A leucine on a loop just past a beta strand is the landmark of this site on UPF0235 protein C0J27_04235 from Candidatus Dependentiae. The binder is a 113-residue nanobody, numbered sequentially rather than by an antibody scheme. All structures and effects here are computed predictions, not measurements.

Target: MALRLEIKVVPCSGKLHFALDKQQRLKCYLKAAPQDGQANYELIKFIAKSCGVTQADVDIVAGLISRNKVLLITTCLSYEQFLHKVGLEKQVEIF

Starting nanobody: QVQLVESGGGLVQPGRSLRLSCAASGYPLSLKAVAWYRQAPGKQRELVASIYSSGSTEYADSVKGRFTISRDNGKNTVYLQMNSLKPEDTAVYYCNVASMPYWGQGTQVTVSS

Computed backbone of the complex, before any changes:
Amino acid sequence: MALRLEIKVVPCSGKLHFALDKQQRLKCYLKAAPQDGQANYELIKFIAKSCGVTQADVDIVAGLISRNKVLLITTCLSYEQFLHKVGLEKQVEIF
Amino acid sequence: QVQLVESGGGLVQPGRSLRLSCAASGYPLSLKAVAWYRQAPGKQRELVASIYSSGSTEYADSVKGRFTISRDNGKNTVYLQMNSLKPEDTAVYYCNVASMPYWGQGTQVTVSS
Repeated sequence: MALRLEIKVVPCSGKLHFALDKQQRLKCYLKAAPQDGQANYELIKFIAKSCGVTQADVDIVAGLISRNKVLLITTCLSYEQFLHKVGLEKQVEIF
Repeated sequence: QVQLVESGGGLVQPGRSLRLSCAASGYPLSLKAVAWYRQAPGKQRELVASIYSSGSTEYADSVKGRFTISRDNGKNTVYLQMNSLKPEDTAVYYCNVASMPYWGQGTQVTVSS
């Protein structure tokens, strides 16, 4: 029903892509400057496209003025499915 | 179409208060994060206050304790209560919905003796 993402944003990076850091925390590199809500808008667009949803389905629910943001996305994707869809994997040892 | 209209600015003396309004038509403000920004002459536009769909709020350090953001969903309006105004609060104030890439004309706030 909804996917909650905690994400660290890196604006002005010259890139538009996701990564995981060494602690497996999600990062999003953005080309946009942090000013005038530009990075937030680019983030919302990129998340919506990556999840196959509209921008209306993506809400920043915390950290609008911070690099550390929380998003709520109206989607059927799990976090693991999202990571796989954007070309990342989280090692999970469950059997 | 979606419209955001800022109002409530003016010229005031330091220490006084103003209440800004951001009225929306064509889009429910309760659905997304809404923020107030300001731009002083010669400076970059900065975010000063946010209200989230949950109703929780966040503030820039420069205005914390003096400004209060609130929302009236029945009027589809977001407010910024600005108390203890200082000359450095002088700016054009804009509201913005994070998922929307446009800016209005804003409302001028001037704090001067």

That leucine, target Leu64, meets the binder's Leu47, Ser50 and Tyr52. CDR1 lies by target Ala56 and Asp59, CDR3 against helical Tyr41 and Ile44, and the framework by the Asp36 loop. Each design is compared with the reference, the best so far.

P101D, in CDR3, raises predicted affinity and becomes the reference. Aspartate leans on target Tyr41 as proline did. Binder Met100 gains contact with target Ala56, but a hydrogen bond and a salt bridge disappear elsewhere, so the contacts don't explain the gain.

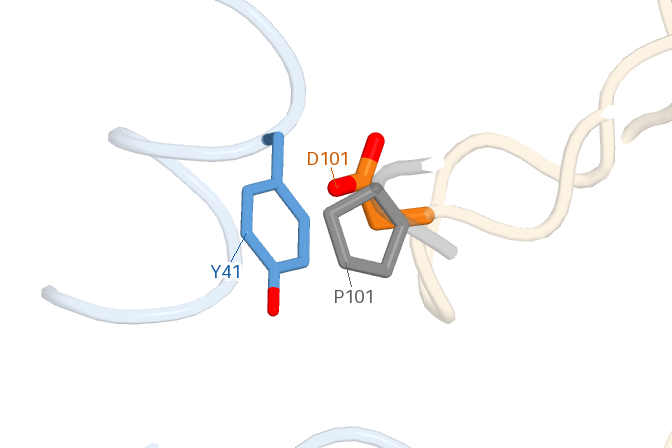
P101D beside target Tyr41, with the old side chain gray, the new one orange and target residues blue. These views use one predicted model apiece and draw its polar contacts as dashes; the discussion ignores those that don't recur across predictions.

S50T (CDR2) with S99P (CDR3) scores far below the reference, and the complex cannot be modelled reliably. Binder Ser99 had touched target Ile44 and bonded to Gln55 through its main chain. Proline, rigid and lacking an amide hydrogen, may disrupt that, though threonine could contribute.

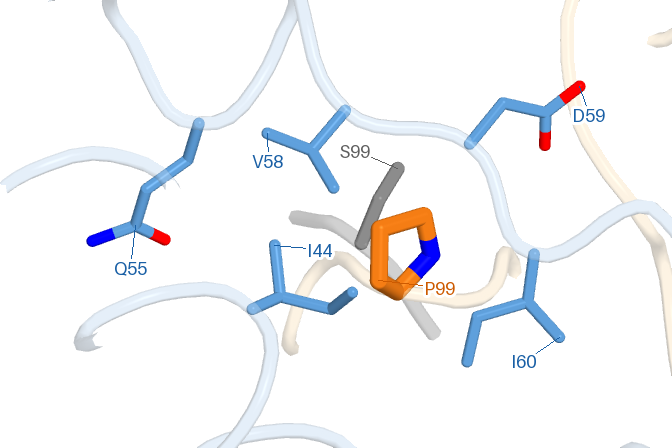
S99P near target Ile44, Gln55 and Val58.

S50W, E58S, S99W and D101W together leave predicted binding essentially unchanged. The tryptophans reach further, Trp50 to target Ile65, Trp99 to Ala56 and Trp101 to Asp36 and Gln38. Binder position 58 loses its bond to target Gly63, and some packing goes elsewhere, so gains and losses may cancel.

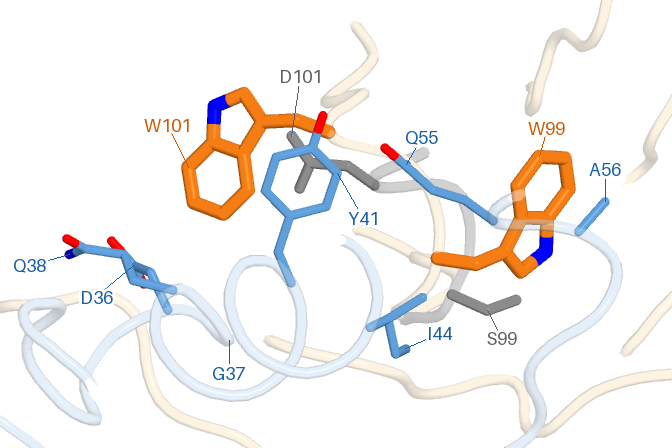
S99W and D101W among target Asp36, Tyr41, Ile44 and Gln55.

K32H, in CDR1, scores level with the reference and is not kept. Histidine retains lysine's bond to the target Ala56 backbone and adds one to Val58. Either side chain can donate hydrogen bonds, so a full positive charge seems unnecessary despite target Asp59 nearby.

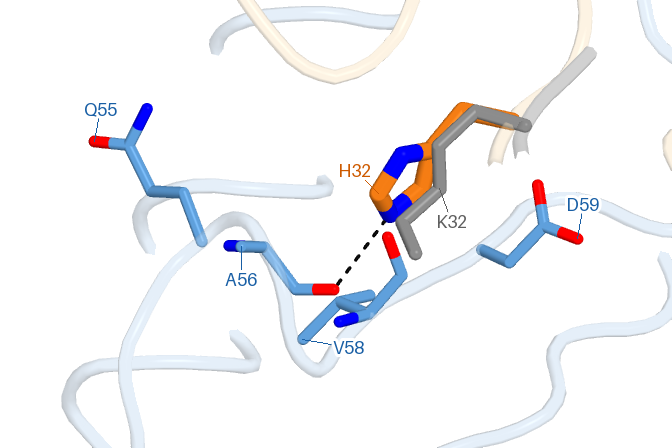
K32H beside target Ala56, Val58 and Asp59.

With Y52F and S99L, predicted affinity is much lower. Binder Phe52 still covers target Ile60, Val61, Ala62 and Leu64, but without a hydroxyl it loses the bonds to the Gly63 and Leu64 backbone. That is a plausible cause, although Leu99 also loses its main-chain bond to target Gln55.

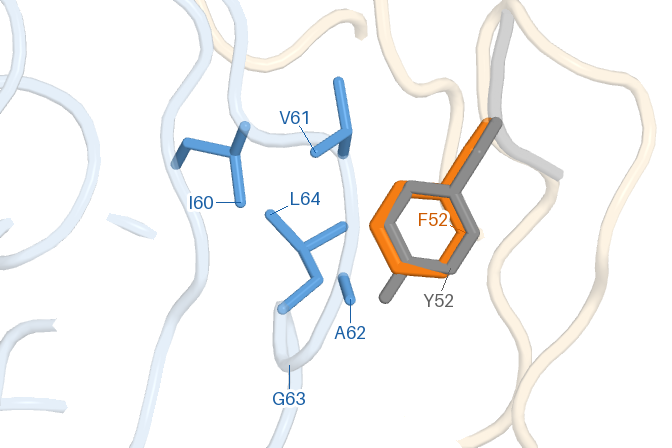
Y52F against the target stretch from Ile60 to Leu64.

S99D makes no appreciable difference to predicted binding. Aspartate preserves the contact with target Ile44 and the main-chain bond to Gln55, while its carboxylate finds no bonding partner.

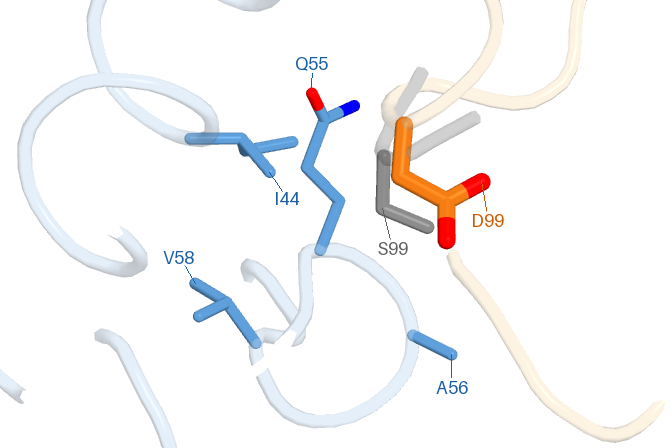
S99D near target Ile44 and Gln55.

S99Q also scores about even with the reference. Glutamine keeps those same contacts and its amide reaches the target Val58 backbone, while binder Met100 slips off target Ala56. An extra hydrogen bond is no guarantee of a gain.

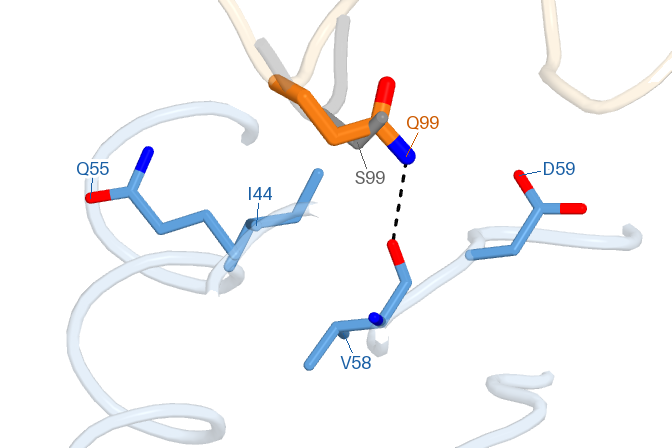
Target Ile44, Gln55 and Val58 around S99Q.

Combining K32H with the CDR2 mutations S56G, E58D and Y59F improves the modelled interface, giving a new reference. His32 retains the bond to target Ala56, and position 56 has no lasting contact before or after. The shorter Asp58 gives up the bond to target Gly63 and only grazes that loop, as Phe59 grazes Ile65. These contacts offer no clear explanation, and K32H alone was neutral.

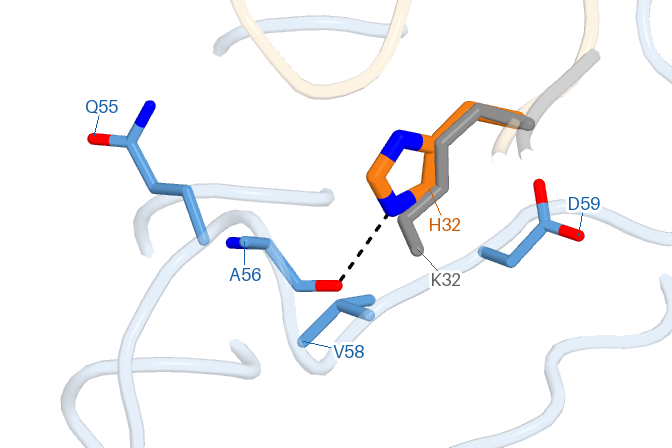
K32H with target Gln55, Ala56, Val58 and Asp59.

L31A, A33S, D58Q and S99R are together expected to reduce affinity sharply, and no dependable binding arrangement emerges. Binder positions 31 and 58 were peripheral, whereas Ala33 touched target Leu64 and Ser99 bonded to Gln55 and Val58. Burying arginine's charge beside target Ile44 could be costly, but any of the mutations may contribute.

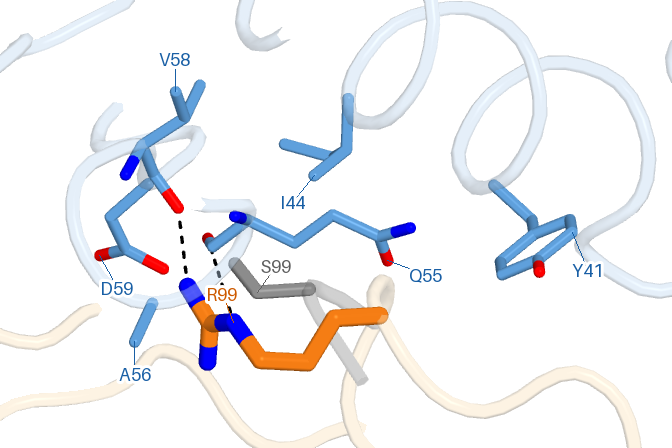
S99R near target Tyr41, Ile44 and Gln55.

S99N with D101P scores above the reference and replaces it. Binder Asn99 stays against target Ile44, and its side chain bonds to the backbone of both Gln55 and Val58. A short amide seems well suited to this stretch, where helix gives way to strand. The restored Pro101 still meets target Tyr41, and main-chain bonds from binder Ala33 and Arg45 are lost.

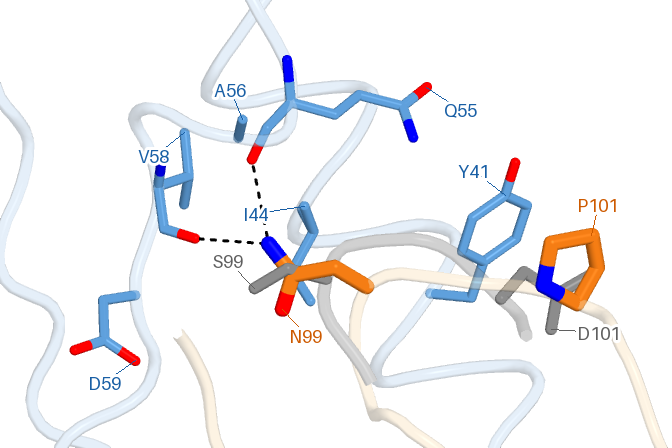
S99N and D101P facing target Tyr41, Ile44, Gln55 and Val58.

For A33D, S50E, Y52R and D58F, the modelled interface deteriorates badly. The nanobody shifts, and Arg52 holds none of tyrosine's contacts. Asp33 now bonds to the target Gly63 and Leu64 backbone, Glu50 moves from target Leu64 to Ile65, Phe58 has no stable partner, and His32 leaves target Ala56. Charged groups probably suit this greasy patch poorly.

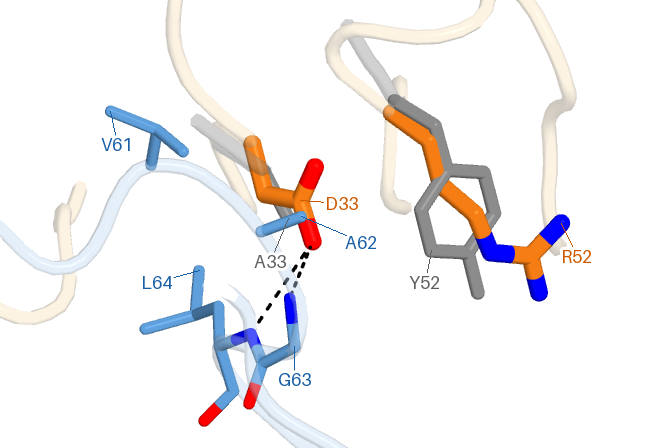
A33D and Y52R by target Val61 to Leu64, with the old binder laid onto the new pose.

M100I with P101M leaves predicted affinity about where it was. Binder position 100 still only brushes target Tyr41, and Met101 takes proline's place against that ring. Both positions appear tolerant, even with binder His32 losing its bond to target Val58.

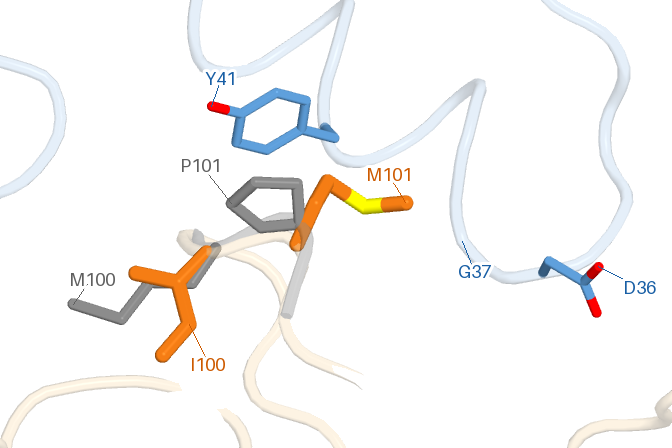
M100I and P101M near target Asp36, Gly37 and Tyr41.

S50K, Y52L, D58Y and P101M greatly reduce predicted binding, leaving the placement uncertain. Met101 was just tolerated, which points toward CDR2. Leucine cannot make Tyr52's hydrogen bonds, and lysine brings a charge to where Ser50 met target Leu64.

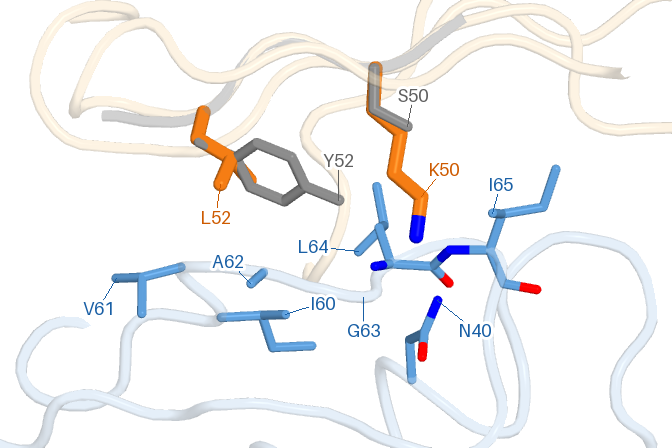
Y52L and S50K near target Ile60 to Ile65, with the variant laid onto the earlier design's pose.

N99S alone scores far below the reference. Serine keeps the target Ile44 contact and a main-chain bond to Gln55, but asparagine's side-chain bonds to Gln55 and Val58 are gone. This isolates Asn99 as important in this background, and suggests it drove the gain when paired with D101P.

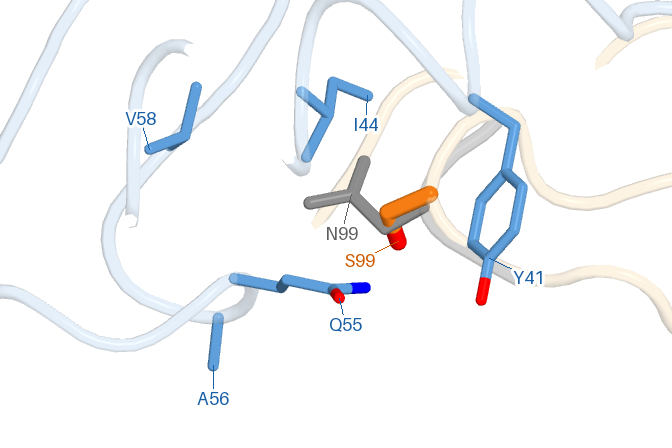
N99S beside target Ile44, Gln55 and Val58.

With L31S, S50T, D58E and P101W, predicted affinity is lower. Ser31 remains marginal and Thr50 still meets target Leu64. Glu58 regains the bond to target Gly63, and Trp101 spreads from Tyr41 onto the Asp36 loop. Binder Ala33 trades its contact with target Leu64 for a bond to Asp59, but the contacts leave the decline largely unexplained.

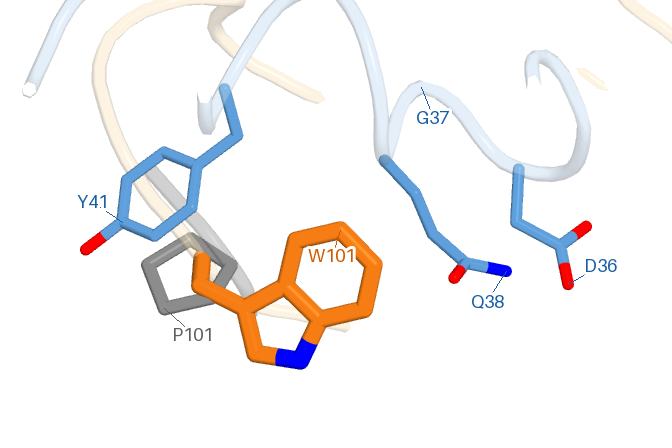
P101W against target Asp36, Gly37, Gln38 and Tyr41.

L31S paired with A33P is expected to reduce affinity substantially. Ser31, like leucine, only skims target Asp59, while Pro33 adds contact with target Ile60. However, binder Ser50 leaves target Leu64 and Asn99 loses both side-chain bonds, so proline's ring may be nudging neighbouring loops out of place.

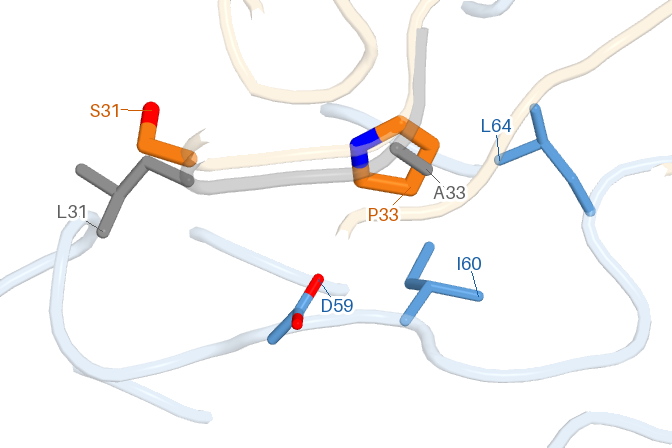
A33P and L31S near target Asp59, Ile60 and Leu64.

H32S, Y52D, S53D and A98L score far below the reference, with no trustworthy model of the complex. Binder His32, Tyr52 and Ser53 all made hydrogen bonds to the target, while Ala98 had only faint contacts. Losing the aromatic ring and placing Asp53 next to target Asp59 are both plausible penalties.

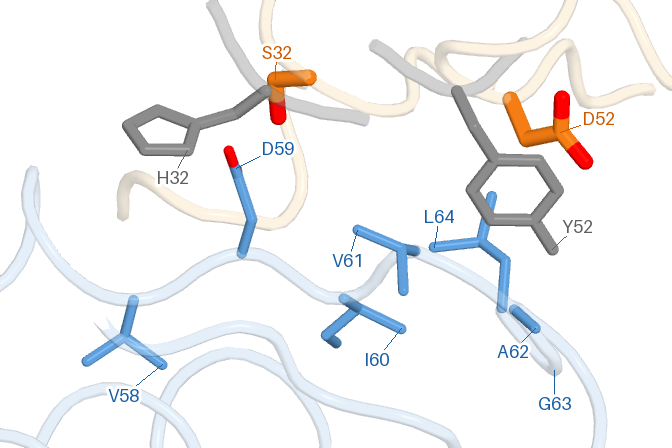
Y52D and H32S along target Val58 to Leu64.

The best design overall is the one produced by S99N with D101P. It carries K32H, S56G, E58D, Y59F and S99N relative to the start, and its predicted affinity is much higher, with a confidently modelled interface.

Final nanobody: QVQLVESGGGLVQPGRSLRLSCAASGYPLSLHAVAWYRQAPGKQRELVASIYSSGGTDFADSVKGRFTISRDNGKNTVYLQMNSLKPEDTAVYYCNVANMPYWGQGTQVTVSS

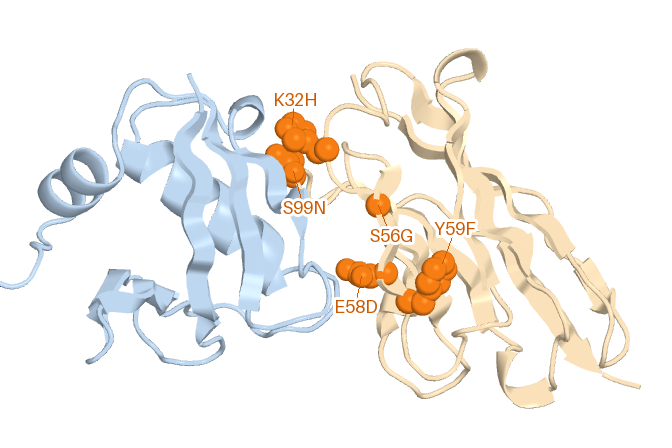
The whole final complex, with the target pale blue, the binder pale orange and side chains that differ from the start as orange spheres.

The predictions favor a binder that satisfies this target's exposed backbone while covering its hydrophobic side chains. The clearest preference is asparagine at binder position 99, resting on target Ile44 and bonding to Gln55 and Val58. Tyrosine at 52 supplies a ring for target Ile60 to Leu64 and a hydroxyl for the loop backbone. Every design replacing it scores far lower, though always with other mutations present.

Around those anchors, the models favor a hydrogen-bond donor such as histidine at binder position 32, Ser53 facing target Asp59, and small Ala33 and Ser50 beside target Leu64. Framework Tyr37, Arg45 and Trp103 hold target Asp36, while binder positions 100 and 101 are more forgiving. Avoid proline at 33 or 99 and charges at 33, 50 or 52, all seen only in poorly scoring combinations, and don't count on extra bulk alone to improve predicted binding.